# Mutational analysis of a minibinder against 5-formyltetrahydrofolate cyclo-ligase

Target, 5-formyltetrahydrofolate cyclo-ligase from unclassified Oscillospiraceae: MAAKKEIRQRLLAMRSACPKEERTRQSADIARQVLAHPAYHSCGTLFSYVPFRQEVDTWPVMRTALAEGKTVALPKVEGREMTFYRITGEADLAPGSFGILEPKESCPAIWPAAGDVMLLPGAAFDREGHRIGYGGGYYDRYLEQYPVPVKLGICFAFQLVDAIPAETFDQAADVVICPHTDHMREELQ

Starting minibinder, 65 residues: MDEFLELVKKLNPKQVLELVEHAEKEYGFFFAPTSNPENLKIQFEFFFDEIDELKEDGFIEELLQ

Predicted structure:
């Protein structure tokens, strides 16, 4: 078991060894798994996020969800709060400072309901669903106030670690979806 | 306090982004994406117990020179 600080330091070293092409491949694997998941199939609203920098690319899942007639909700940070807004497509997003896409002011706020699913980002996950999230705790505070029925933690292979210390207020994923290893993919082919 | 957080309040938008990038690269902090620099400043308040190395490495003082 390692302290969260040690886990962050290890992930920094491994991140540079995971180039863009590999992240693209792994994101496609993750997307296929999300789209095949029973909770996704039955959900009416997908609470997702706009991938930034080196996050898992959620666009294939979001585009499919929109094409299937599901609602997609994306977050916007305002001070100490995070709120999700319904989008109907990429045109509902506008770039702000630093090139970060956020829902436009015209997008309505939306809250989780029965049957909804959230794609939960994180810097690291373990197989029990524990995670290291954003340092600000936005998802933890949001989920404490607005529980989501199913939380799918999504991460690259290098972000899946053996154990993460659980804190009383940390919100865990219900299922962790990570890509198949290169070893497993080679065996399957 | 804290003295570090008071220095963060003084940063202009470019400086706050440089501090965030430094914290991400050197210490592995994972900031919530936001288009508003003031929302980045607020996030340092949430890191308070985890940012001792950042407080002590002198980087924010260099930004403010």

The binder faced the target with helix 2, helix 3 and the loop between them. The target site combined aromatic residues (Phe52, Phe98, Tyr134, Tyr138), a strand and loop from Val77 to Arg80, and basic side chains including Lys5, Arg8 and Arg53. All structures and outcomes here were computed, not measured in a laboratory. Each mutant was made from the running best, initially the starting binder, and compared with it.

## Position 46 and the binder loop

For Phe46Val, the model expected binding to fall sharply. In helix 3, phenylalanine had lain against target Arg80, Gly136, Tyr138 and Arg141, whereas valine reached only Gly136. The short, branched side chain was probably unable to span this patch.

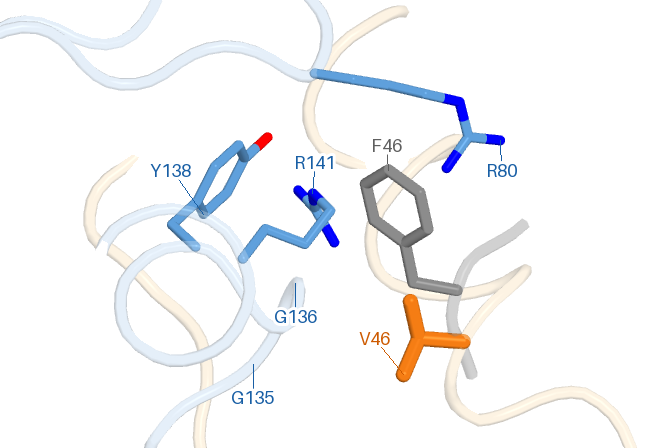
Phe46Val beside target Arg80, Gly136, Tyr138 and Arg141, with the old side chain gray, the new one orange and target residues blue. Here and below, any dashes link polar atoms that lie close in one sampled model; the description keeps to bonds found in a majority of the models.

In the modelled complex, the Phe30Tyr/Leu40Val mutant bound about as favorably as the running best, which was kept. In the loop, Tyr30 gave up target Glu55, reached Arg8 and Leu12, and hydrogen-bonded to Arg15, while its backbone still bonded to Gly135. In helix 3, Val40 preserved the contact with target Phe98. Binder Ser35 lost a hydrogen bond to target Ser97, so gains and losses may have cancelled.

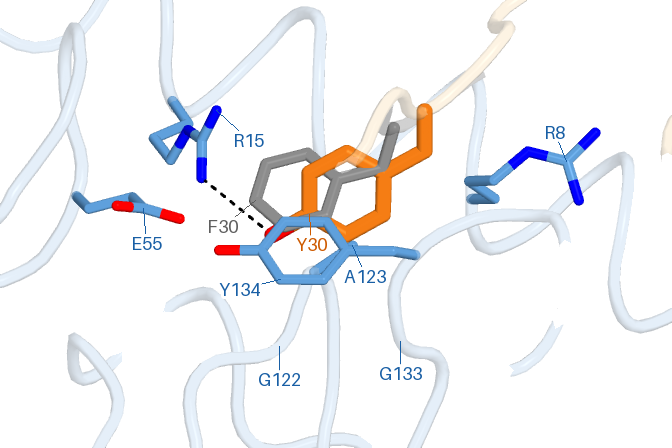
Phe30Tyr with target Arg8, Arg15, Glu55 and Tyr134.

Following Pro33Asn and Glu45Ala, the complex was predicted to be far less stable, and the binder could not be placed reliably. Pro33 had nestled among target Phe52, Ile100 and Tyr134, and Glu45 in helix 3 had formed a salt bridge with target Arg80. Either a more polar, flexible loop or the missing charge could have been responsible.

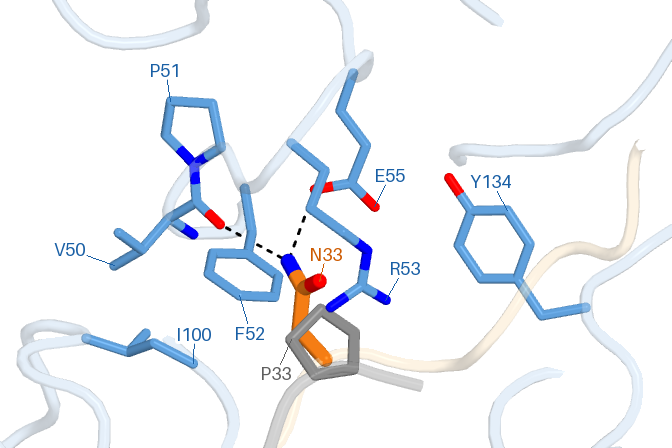
Pro33Asn near target Phe52, Ile100 and Tyr134.

## The target-facing side of helix 3

With Asn39Asp and Phe47Ile installed, the design was computed to be a roughly equivalent binder, and neither mutation was retained. Asp39 kept asparagine's contact with target Glu78 and its hydrogen bond to the Gly79 backbone, but lost Val77. Ile47 rested on target Gly135 as phenylalanine had, suggesting that this contact did not require a ring.

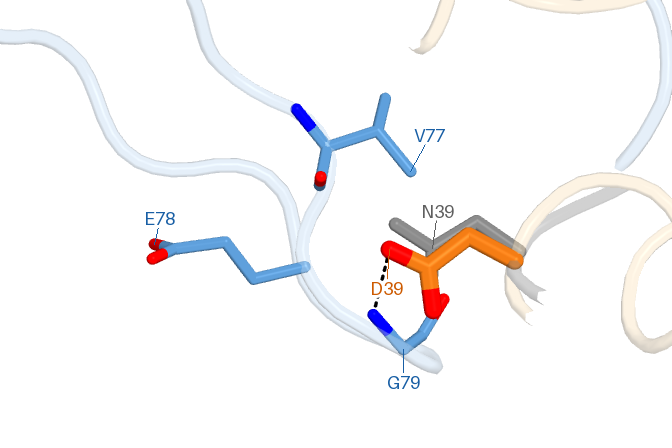
Asn39Asp alongside target Val77, Glu78 and Gly79.

With Asn39Leu and Phe46Trp, the predicted association deteriorated severely, leaving no dependable binding arrangement. Leucine could not replace the side-chain hydrogen bonds from Asn39 to the target backbone, and tryptophan may have crowded the space by target Arg80 and Tyr138. The two effects were not separated.

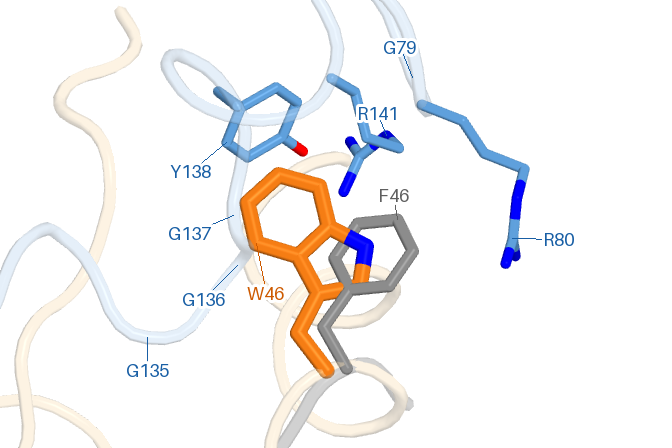
Phe46Trp, superimposed on the earlier design's pose, with target Arg80, Gly136, Tyr138 and Arg141.

## Loop positions 31 and 32

For Phe31Ala, the model expected binding to fall. Phe31 had only grazed target Tyr134, and alanine made no consistent contact, so direct packing hardly explained the result. The ring may have supported the binder's own structure; elsewhere, binder Glu45 lost its salt bridge with target Arg80.

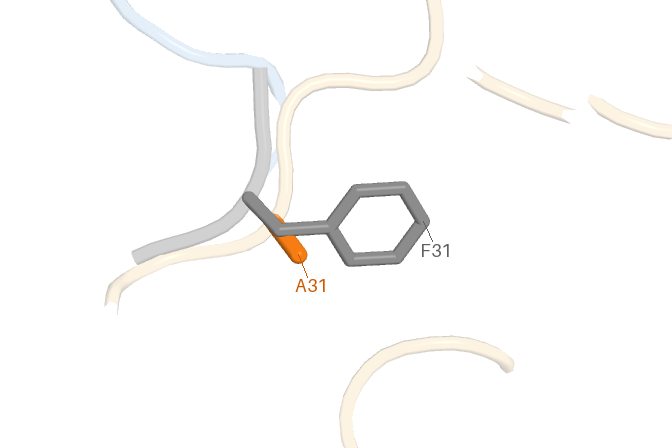
Phe31Ala, with no target residue close enough to be drawn.

In simulations, the Ala32Asp mutant bound far less favorably than the running best and had no well-defined position on the target. Ala32 had sat against target Tyr134 and Tyr138. Burying a carboxylate between these rings probably cost hydration without supplying a compensating charge.

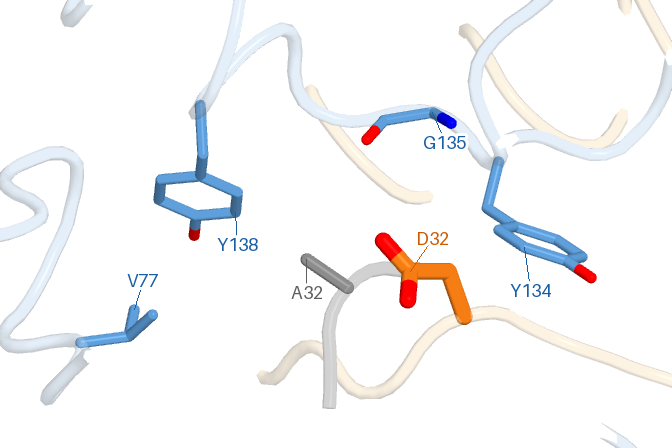
Ala32Asp among target Val77, Tyr134 and Tyr138.

Following Ala32Met and Phe46Leu, the modelled complex was more stable, and this mutant became the running best. Met32 left target Tyr134 but kept Tyr138 and extended to Val77 and Tyr139, plausibly filling nonpolar space that alanine had left open. Leu46 lost target Arg141 but, unlike valine, still reached Arg80 and Tyr138. Binder Glu50 also gained a salt bridge with target Lys4. Neither mutation was tested alone.

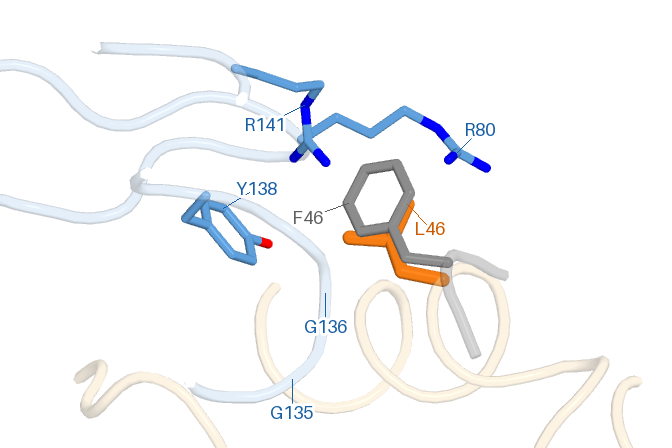
Phe46Leu against target Arg80, Gly136, Tyr138 and Arg141.

## Around target Phe98 and Val77

With Leu17Met and Leu40Lys installed, the design was predicted to be a far inferior binder, with no trustworthy docking arrangement. The leucines, from helices 2 and 3 respectively, had both contacted target Phe98. A charged lysine at this hydrophobic junction was a plausible cause, although methionine could have contributed.

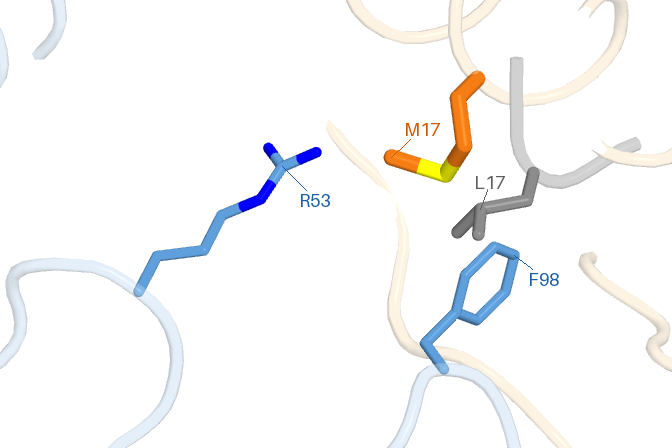
Leu17Met near target Arg53 and Phe98.

With Ser35Tyr and Glu45His, the computed association deteriorated greatly. In the loop, Tyr35 maintained backbone hydrogen bonds with the target around Ser97 and Glu102, but lacked serine's side-chain bond to Glu102. His45 only brushed target Arg80, where glutamate had formed a salt bridge. Losing either polar interaction might have mattered.

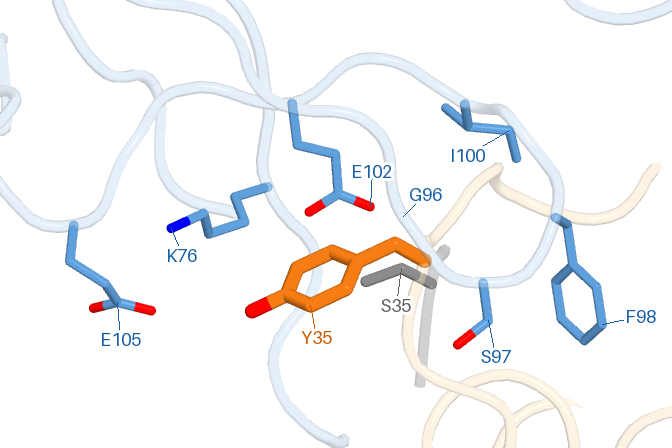
Ser35Tyr with target Gly96, Ser97 and Glu102.

For Asn39Asp alone, the model expected binding to rise, and the mutation was carried forward. Aspartate again hydrogen-bonded to the target Gly79 backbone and contacted Glu78 while releasing Val77. Binder Phe30 gained target Phe52, Arg53 and Glu55, although binder Glu21 lost its salt bridge to Arg53. The local contacts did not clearly explain the gain. The earlier, neutral mutant containing Asp39 had included Phe47Ile and lacked Met32 and Leu46, so the benefit may have depended on context.

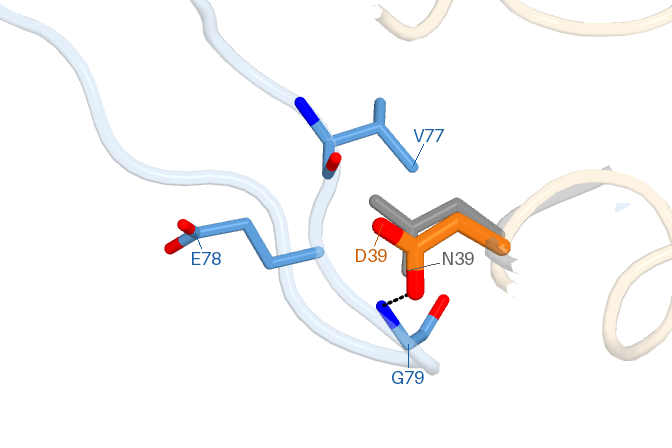
Asn39Asp next to target Val77, Glu78 and Gly79.

In the predicted complex, the Met32Val/Leu40Tyr mutant bound much less favorably than the running best. Val32 held target Val77 and Tyr138 but exchanged Tyr139 for Tyr134. Tyr40 lost target Phe98 and made only glancing contact with Ile100. Since Val40 had kept Phe98 in a neutral mutant, a compact aliphatic residue appeared to suit position 40, though Val32 may have shared the blame.

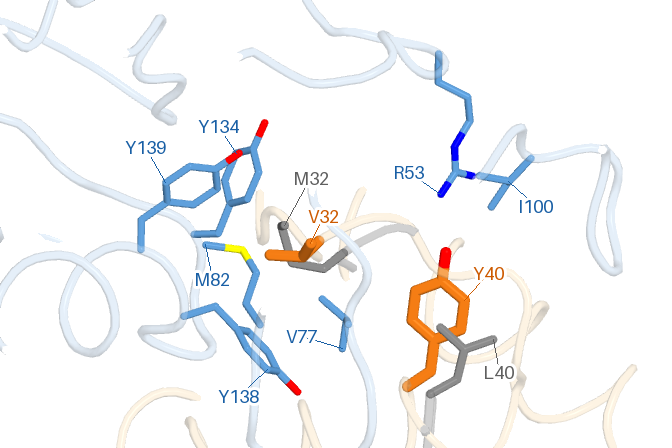
Met32Val and Leu40Tyr with target Val77, Ile100, Tyr134, Tyr138 and Tyr139.

## The two helices and their connecting loop

Following Glu24Ala and Gln43Met, the complex was computed to be less stable. In helix 2, alanine removed the salt bridge to target Arg53 and scarcely reached Leu12. In helix 3, Met43 added target Val77 to glutamine's contact with Tyr138. Binder Glu21 took over the pairing with Arg53, but binder Phe30 lost target Phe52 and Arg53, and the new contacts apparently did not compensate.

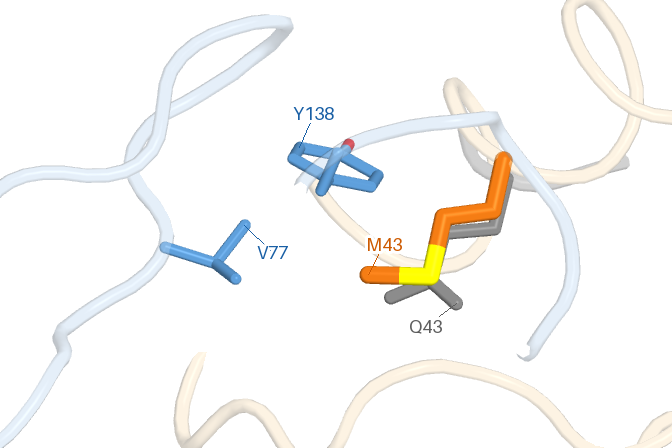
Gln43Met beside target Val77 and Tyr138.

With Thr34Val and Phe47Met installed, the design was predicted to be a superior binder and became the running best. In the loop, Thr34 had hydrogen-bonded to the backbone of target Val77; the similarly sized but nonpolar valine packed against that residue instead. Met47 only skimmed target Tyr134, Gly135 and Gly136, where phenylalanine had rested on both glycines. Binder Ile42 gained target Arg80 and binder Leu46 reached Arg141, suggesting that helix 3 had settled more closely. Credit could not be assigned to either mutation individually.

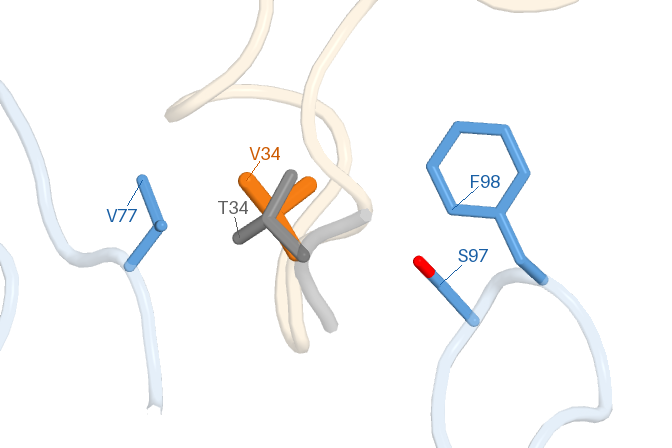
Thr34Val with target Val77, Ser97 and Phe98.

With Glu24Tyr and Leu46Met, the modelled association deteriorated markedly, and the running best was kept. Tyr24 lay against target Arg53 and hydrogen-bonded to the Gln54 backbone, but could not form a salt bridge. Met46 kept target Arg80 and Tyr138 while trading Arg141 for Gly136. As with Ala24, binder Glu21 paired with target Arg53 and binder Phe30 lost it. This recurrence suggested that Glu24 helped organize that edge of the interface, although neither replacement was tested alone.

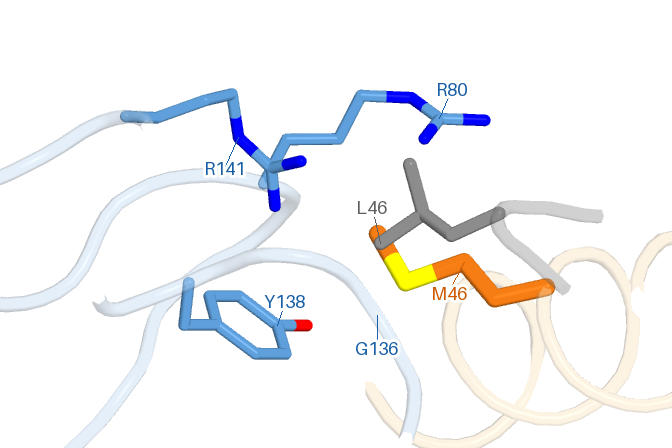
Leu46Met near target Arg80, Gly136, Tyr138 and Arg141.

## The interface as a whole

The best design carried Ala32Met, Thr34Val, Asn39Asp, Phe46Leu and Phe47Met. It was predicted to bind far better than the starting design, with a confidently modelled interface.

Final sequence: MDEFLELVKKLNPKQVLELVEHAEKEYGFFFMPVSNPEDLKIQFELMFDEIDELKEDGFIEELLQ

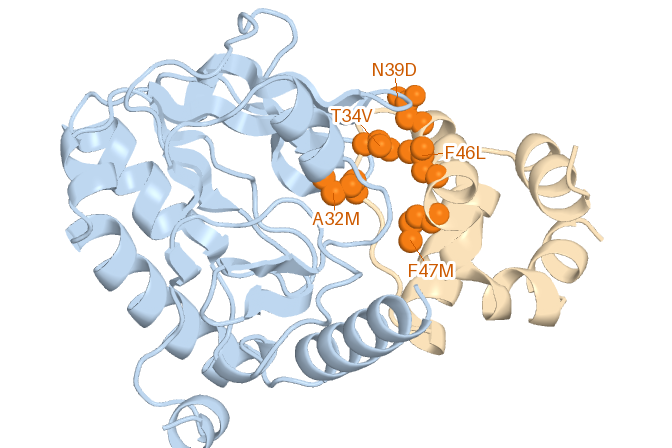
The final complex, with the target pale blue, the binder pale orange and side chains that differ from the start shown as orange spheres.

The predictions favored a hydrophobic binder loop: an aromatic residue at 30, Met32 against target Val77 and Tyr138, Pro33 against Phe52, Phe98 and Ile100, and Val34 against Val77. Binder Phe31 was worth keeping despite its minimal contact. The helices were best served by leucines at 17 and 40 on target Phe98, and by Leu46, which reached target Arg80 and Tyr138. Position 47 accepted several nonpolar side chains.

Around this core, the favored polar pairings were binder Glu24 with target Arg53, Glu45 with Arg80, Ser35 with Glu102, and Asp39 with the Gly79 backbone. Binder Glu50 and Glu53 also paired with target Arg8 and Lys5, but were never mutated.

The clearest things to avoid were aspartate at 32, valine at 46 and alanine at 31. Double mutants argued less directly against lysine or tyrosine at 40, tryptophan or methionine at 46, leucine at 39, and replacing Glu24, Pro33, Ser35 or Glu45.